Substitutions in a minibinder against flagellar protein FliT

The target was the flagellar protein FliT from a Bacillota bacterium. Its site was a long, mostly helical surface on which aliphatic and aromatic side chains lay among charged and polar ones.

Target sequence: MTSNQENQVETRRLLYQELLVLSEGLLQHCQNADWEQEEAQQQLLRLIDQRQEIIDQIAALNSAPLSDAEKQIITEILALDRESTKIAAEAKAHFAHKFNQVQRGKRSAKAYNPESVQTAGYFIDRKK

Starting binder, 65 residues: SLSPKERVRGIDNFIRELEKPRESLILAVLAQYPEKAERTREIVEKYGGTPEMLPELEEVLEEVL

Every structure and binding outcome described here was computed rather than measured.

The binder lay against the site mainly through its first helix, with further contacts from the flanking loops and its C-terminal end. Each candidate was made from the current lead, meaning the best design up to that point, and compared with it. All substitutions were in the binder.

The first candidate carried E17I, replacing a first-helix glutamate that rested against target L45. Computed against the starting design, the change was strongly negative for binding. The isoleucine met target I48 instead, and binder P21 lost its own contact with that residue. A bulky hydrophobic side chain here may have disturbed how the helix sat against I48. The starting design remained the current lead.

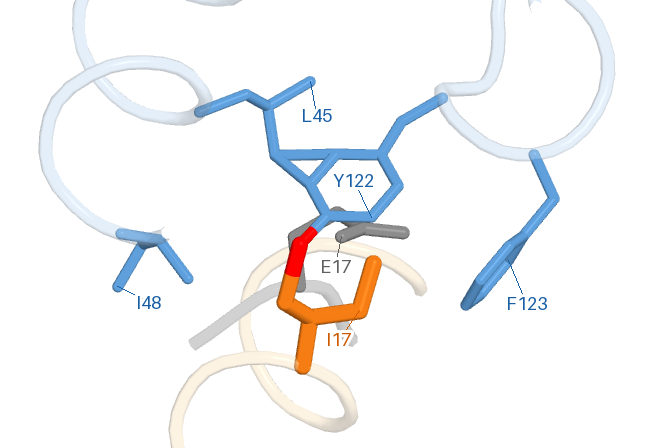
E17I is shown with target L45 and I48, with the old side chain in gray, the new one in orange and target residues in blue. Here and below, any dashes link polar atoms that lie close in one sampled model; the description keeps to bonds found in a majority of the models.

F14Y+K20E changed two first-helix residues. F14 sat in a hydrophobic pocket formed by target L26, C30, W35, L44, I48 and A88, while K20 only grazed target Q52. With this pair built in, the target was predicted to find the binder a looser partner. The tyrosine kept the same pocket neighbors, and the glutamate still only brushed Q52. Burying a hydroxyl among nonpolar groups could have been costly, but its effect could not be separated from that of the charge reversal.

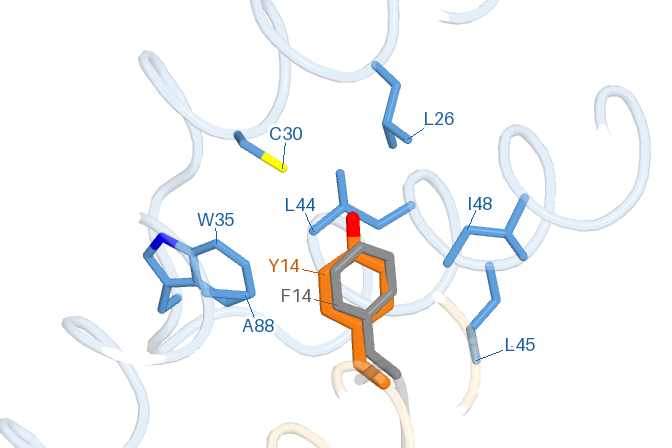
F14Y is shown among target L26, C30, W35, L44, I48 and A88.

E52L replaced a glutamate in the third helix that had no lasting contact with the target. With E52L, modelled binding came out weaker than for the current lead. The leucine found no steady partner either, although binder R22 and Q32 picked up contacts with target L78 and S63, respectively. These contacts did not explain the decline.

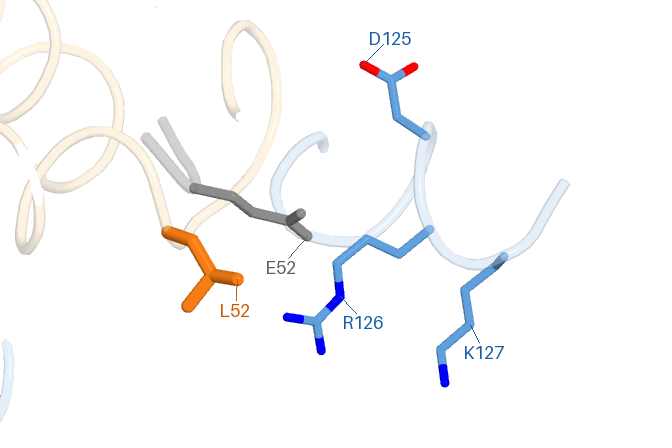
E52L is shown with target D125, R126 and K127.

R7L altered an arginine near the start of the first helix that lay against target E36 and F95. Versus the current lead, this variant was predicted to be the stronger binder. The leucine kept both neighbors and added target W35, while binder K5 lost contact with target F99. A compact nonpolar side chain probably suited the aromatic surfaces of W35 and F95 better than a long, charged one. R7L was carried forward in the current lead.

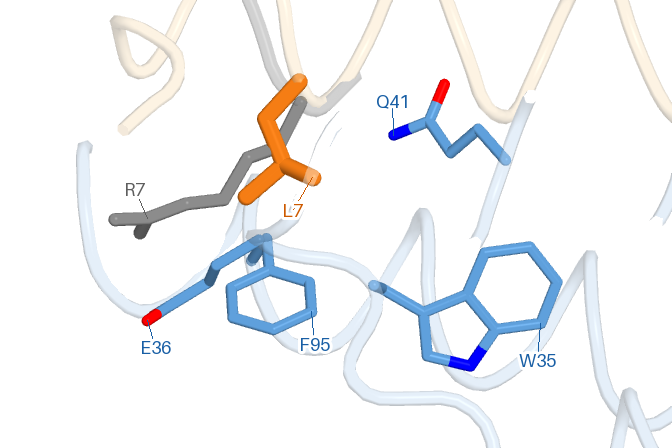
R7L is shown with target W35, E36, Q41 and F95.

L7Y+E17L changed that leucine, which touched target W35, E36 and F95, together with the glutamate beside target L45. The variant's computed binding fell far short of the current lead's. The tyrosine kept the leucine's contacts and added a hydrogen bond to the backbone of E36. L17 moved onto target I48, and binder R22 lost a salt bridge to target D81. The resemblance to E17I suggested that hydrophobic bulk at position 17 was again unfavorable, though the tyrosine could also have contributed.

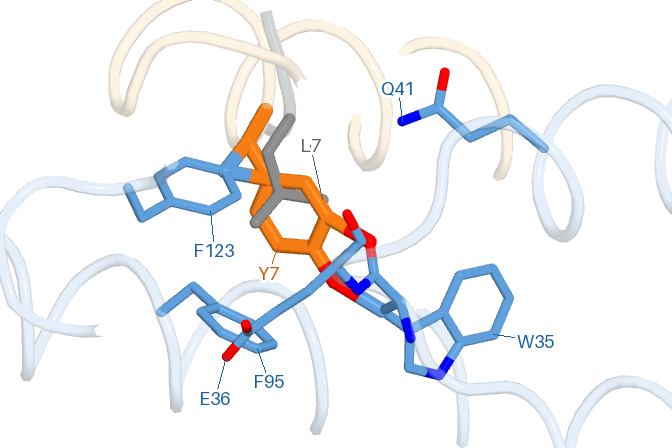
L7Y is shown with target W35, E36, Q41, F95 and F123.

K5E reversed the charge of a first-helix lysine that had no steady target contact in the current lead. Against the target, it made for an essentially unchanged binder in the prediction. The glutamate only skimmed target F99, suggesting that the position was too peripheral for its charge to matter much. The substitution was not kept.

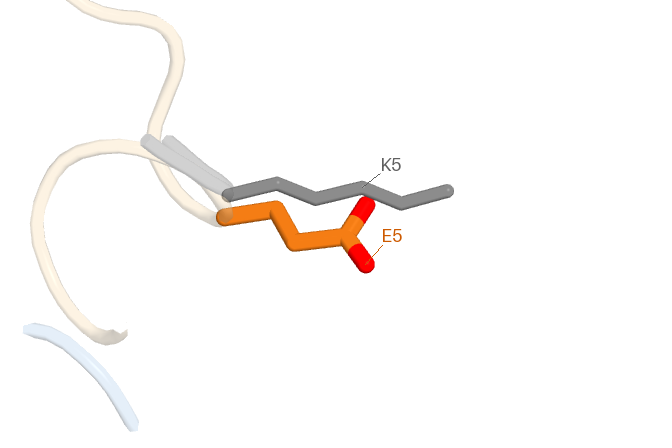
K5E is shown with no target residue near enough to be drawn.

L7R+L25F restored the arginine at position 7, where leucine touched target W35, E36 and F95, and enlarged L25, which met target L19 and I55 farther along the first helix. Computed against the current lead, the pair was strongly negative for binding. The arginine traded the leucine's contacts for target F123. The phenylalanine kept L19 and I55 and also reached target Y16, I74, I77 and L78. Lost packing at position 7, crowding at position 25, or both could have been responsible.

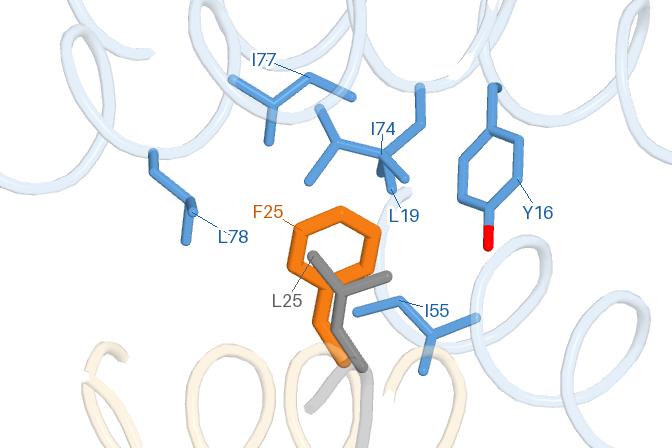
L25F, made alongside L7R, is shown with target Y16, L19, I55, I74, I77 and L78.

L25F was then made alone, replacing the leucine against target L19 and I55 while L7 stayed in place. The target was predicted to find this binder a far looser partner. The ring again extended to target Y16, I74, I77 and L78, so L25F was enough to cause a large decline even while touching more residues. The pocket probably fitted leucine and accepted the larger, rigid ring only with strain.

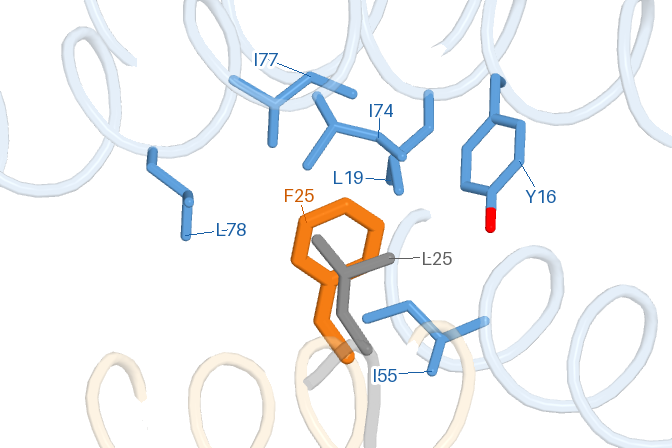
L25F is shown among target Y16, L19, I55, I74, I77 and L78.

R22F replaced the first-helix arginine that formed a salt bridge with target D81. With R22F, predicted binding came out much weaker than for the current lead. The phenylalanine lay against target L78 and D81, so a nonpolar ring now covered a carboxylate that had previously had a charged partner. That exchange was the likely cost. A new salt bridge from binder E58 to target R82 and a contact between binder L61 and target L78 did not make up for it.

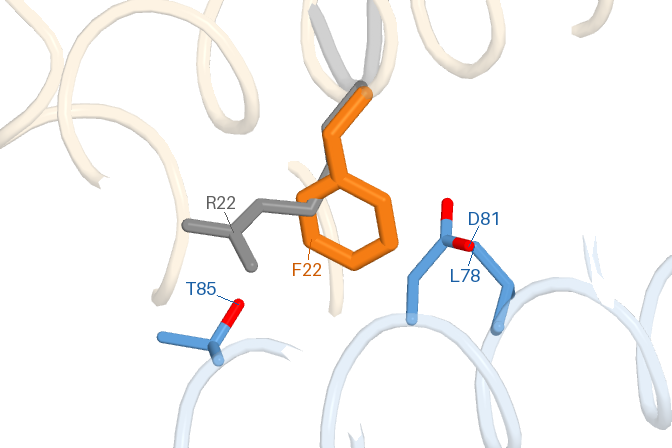
R22F is shown with target L78, D81 and T85.

S1H+D12W changed the N-terminal serine, which lightly touched target E36, Q37 and E38, and a first-helix aspartate that formed a salt bridge with target K92. Versus the current lead, this variant was expected to be the weaker binder. The histidine made no steady contact, and the tryptophan rested against K92 without the charge pairing. Losing the salt bridge was a plausible cause, although this candidate could not distinguish between the two substitutions.

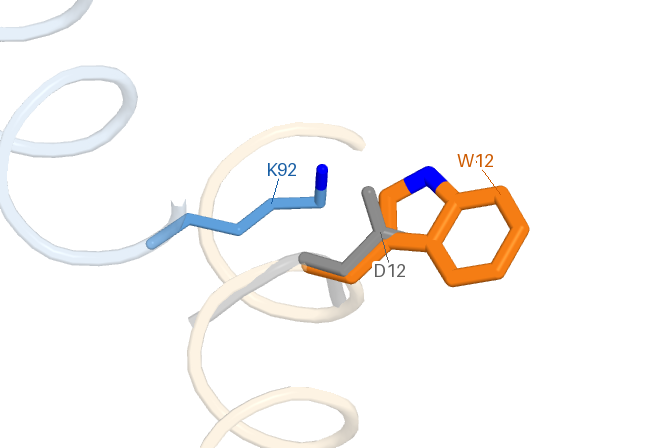
D12W, made alongside S1H, is shown with target K92.

D12W by itself replaced the same aspartate paired with target K92. Its modelled binding underperformed that of the current lead. The tryptophan stayed against K92 and formed a hydrogen bond to target Q118, but the salt bridge was gone and binder I11 lost contact with target F95. D12W was therefore unfavorable even without S1H, probably because the lysine was better served by an opposite charge than by a large ring.

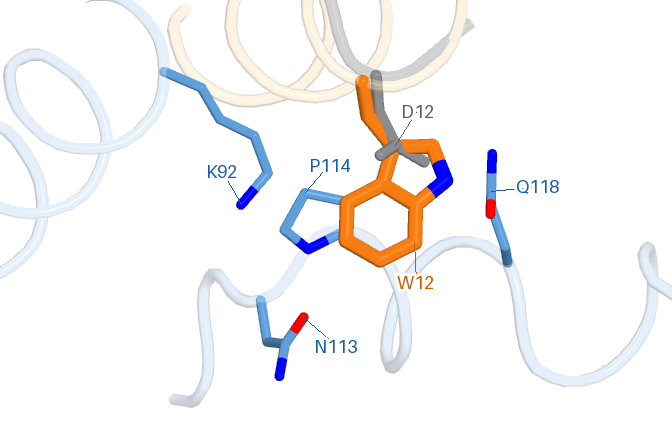
D12W is shown with target K92, N113, P114 and Q118.

P21S+Q32N changed a proline within the first helix that touched target I48 and a glutamine at the helix's end that was hydrogen-bonded to target R12. Against the target, the pair made for a better binder in the prediction. S21 formed a hydrogen bond to target R51, while N32 kept the bond to R12 and settled against target A64. Binder L18 shifted from target I48 and S84 to L26. Serine may have helped by adding a polar contact and restoring the backbone NH that proline lacks, and the shorter amide may have fitted more closely, but neither was tested alone. Both joined R7L in the current lead.

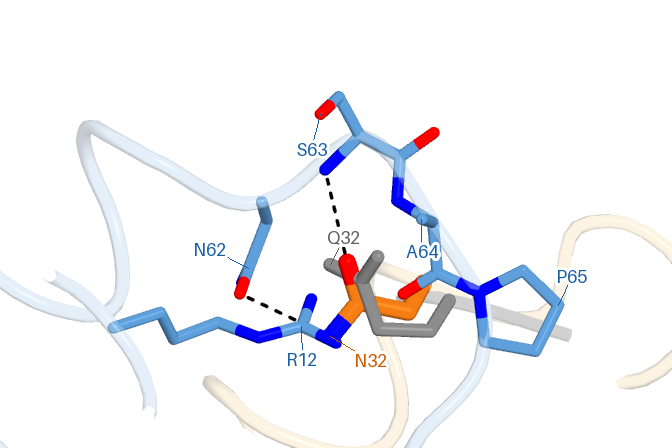
Q32N is shown with target R12, N62, S63, A64 and P65.

P4Q+F14V replaced the proline against target F99 and the phenylalanine in the pocket of target L26, C30, W35, L44, I48 and A88. Computed against the current lead, the result was about flat for binding. Q4 still touched F99, whereas V14 reached only target L44 and L45. Binder E17 and L18 gained contacts with target I48, and binder I15 with target K92, which may have offset the emptier pocket. Neither substitution was kept.

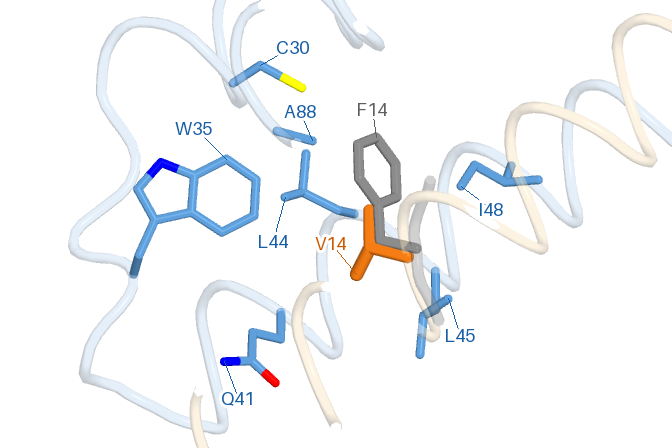
F14V is shown with target C30, W35, L44, L45, I48 and A88.

S1N+P4G changed the terminal serine, by now without a steady target contact, and the proline beside target F99. With these built in, the target was predicted to find the binder much the same partner as before. The asparagine formed a hydrogen bond to target Q37, and the glycine barely reached F99. A small gain and a small loss may have cancelled, or this end of the binder may have contributed little. The current lead stood.

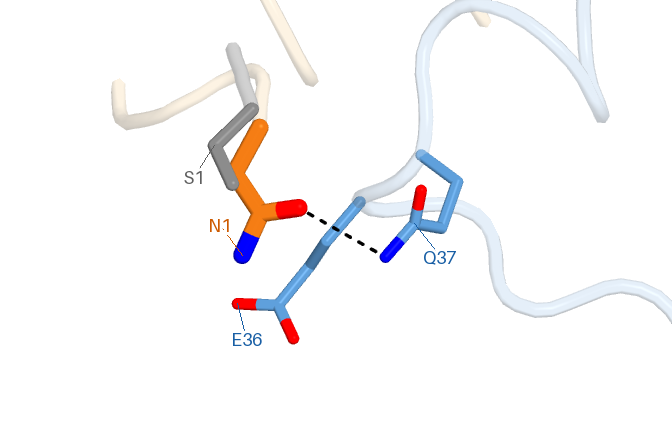
S1N is shown with target E36 and Q37.

E17A shortened the glutamate that rested against target L45. With E17A, computed binding came out about equal to that of the current lead, which was retained. The alanine touched target I48, and binder I11 regained contact with target F95. The glutamate thus appeared dispensable, pointing to bulk rather than lost charge as the trouble with isoleucine and leucine. Those two had, however, been tried before P21S+Q32N was adopted.

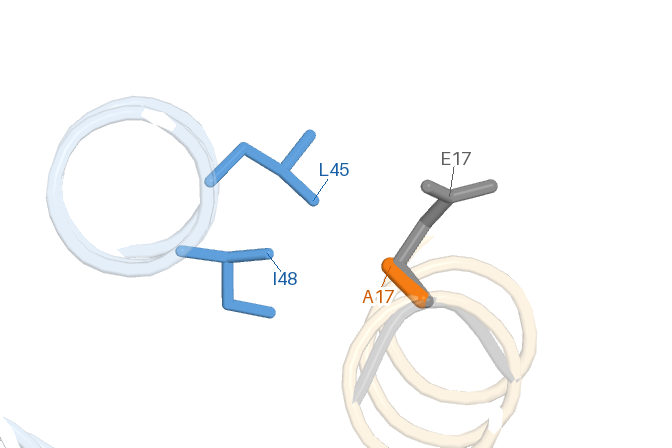
E17A is shown with target L45 and I48.

S24E+A37E replaced a first-helix serine hydrogen-bonded to target Q52 and a second-helix alanine with no steady target contact. Versus the current lead, this variant was predicted to be about as good a binder. E24 only brushed target Q52 and I55, and E37 remained without a partner. Binder S21 took up a hydrogen bond to Q52, possibly compensating for the one lost. The pair was not carried forward.

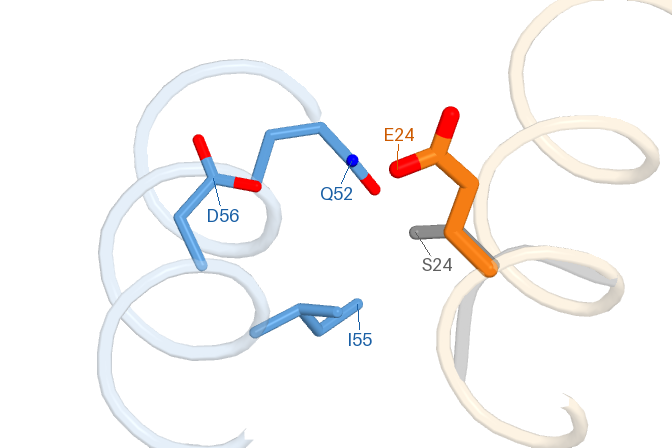
S24E is shown with target Q52, I55 and D56.

E17S put a small polar residue in place of the glutamate beside target L45. The variant's modelled binding paralleled that of the current lead, and the glutamate stayed. Like alanine, the serine touched target I48. Every replacement tried at this position made that contact, so the size of the side chain making it seemed to matter more than the contact itself.

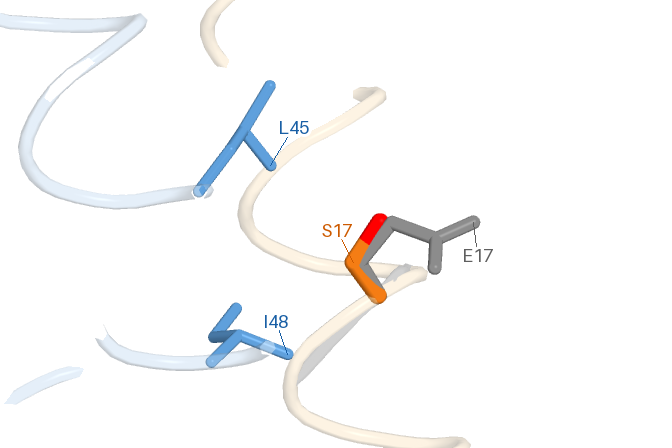
E17S is shown with target L45 and I48.

L2I+V29K changed a leucine in the N-terminal loop that touched target E38 and a first-helix valine nestled against target L66 and I74. Against the target, the pair made for a worse binder in the prediction. I2 only grazed target E36, E38 and Q41, while K29 kept the valine's neighbors. Binder A28 lost its contact with target A59, and binder N32 its hydrogen bond to target R12. A long, charged side chain on that hydrophobic patch may have unsettled the end of the helix, though L2I could have shared the blame.

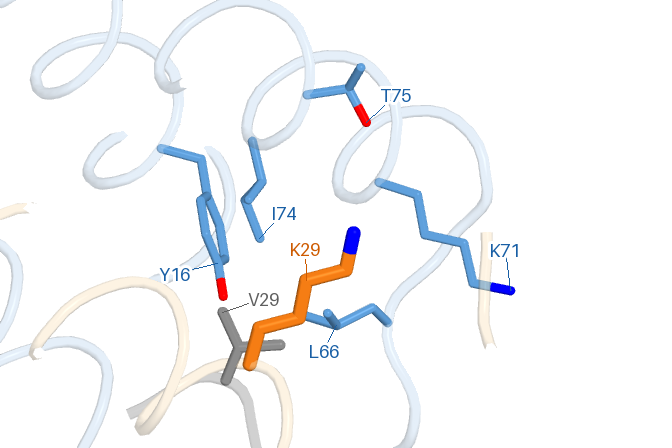
V29K is shown with target Y16, L66, K71, I74 and T75.

The best design overall carried R7L+P21S+Q32N. It was predicted to bind better than the starting design, and its interface was modelled with confidence.

Final binder sequence: SLSPKELVRGIDNFIRELEKSRESLILAVLANYPEKAERTREIVEKYGGTPEMLPELEEVLEEVL

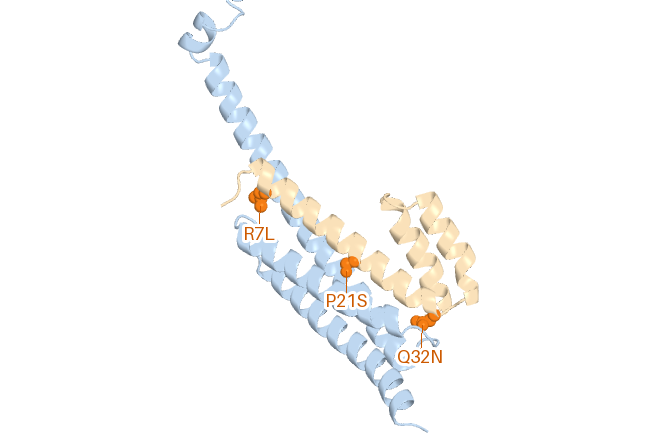
The final complex is shown with the target in pale blue, the binder in pale orange and the side chains that differ from the start as orange spheres.

The predictions favored a long binder helix presenting a hydrophobic face to FliT. Leucine was preferred to arginine at position 7, against target W35 and F95, and to phenylalanine at position 25, against target L19 and I55. Binder V8, I11, I15, L18, A28 and Y33 also supplied packing but were never varied. F14 filled the pocket around target W35 and L44, although valine was tolerated there alongside P4Q. Among polar contacts, the predictions favored an aspartate at position 12 for target K92, an arginine at 22 near target D81, and the combination of serine at 21 and asparagine at 32 for target R51 and R12. Position 17 accepted glutamate, alanine or serine, and positions 1, 4, 5, 24 and 37 each tolerated a change without clear gain.

The predictions argued against bulky aliphatic residues at position 17, a phenylalanine at 25, and aromatic rings in place of the charges at 12 and 22. Leucine at 52 was also unfavorable, for no evident reason. Tyrosine at 14 and lysine at 29 were suspect, though each was seen only with another substitution. Across this site, matching a side chain's size and charge to its surroundings did more for predicted binding than reaching additional target residues.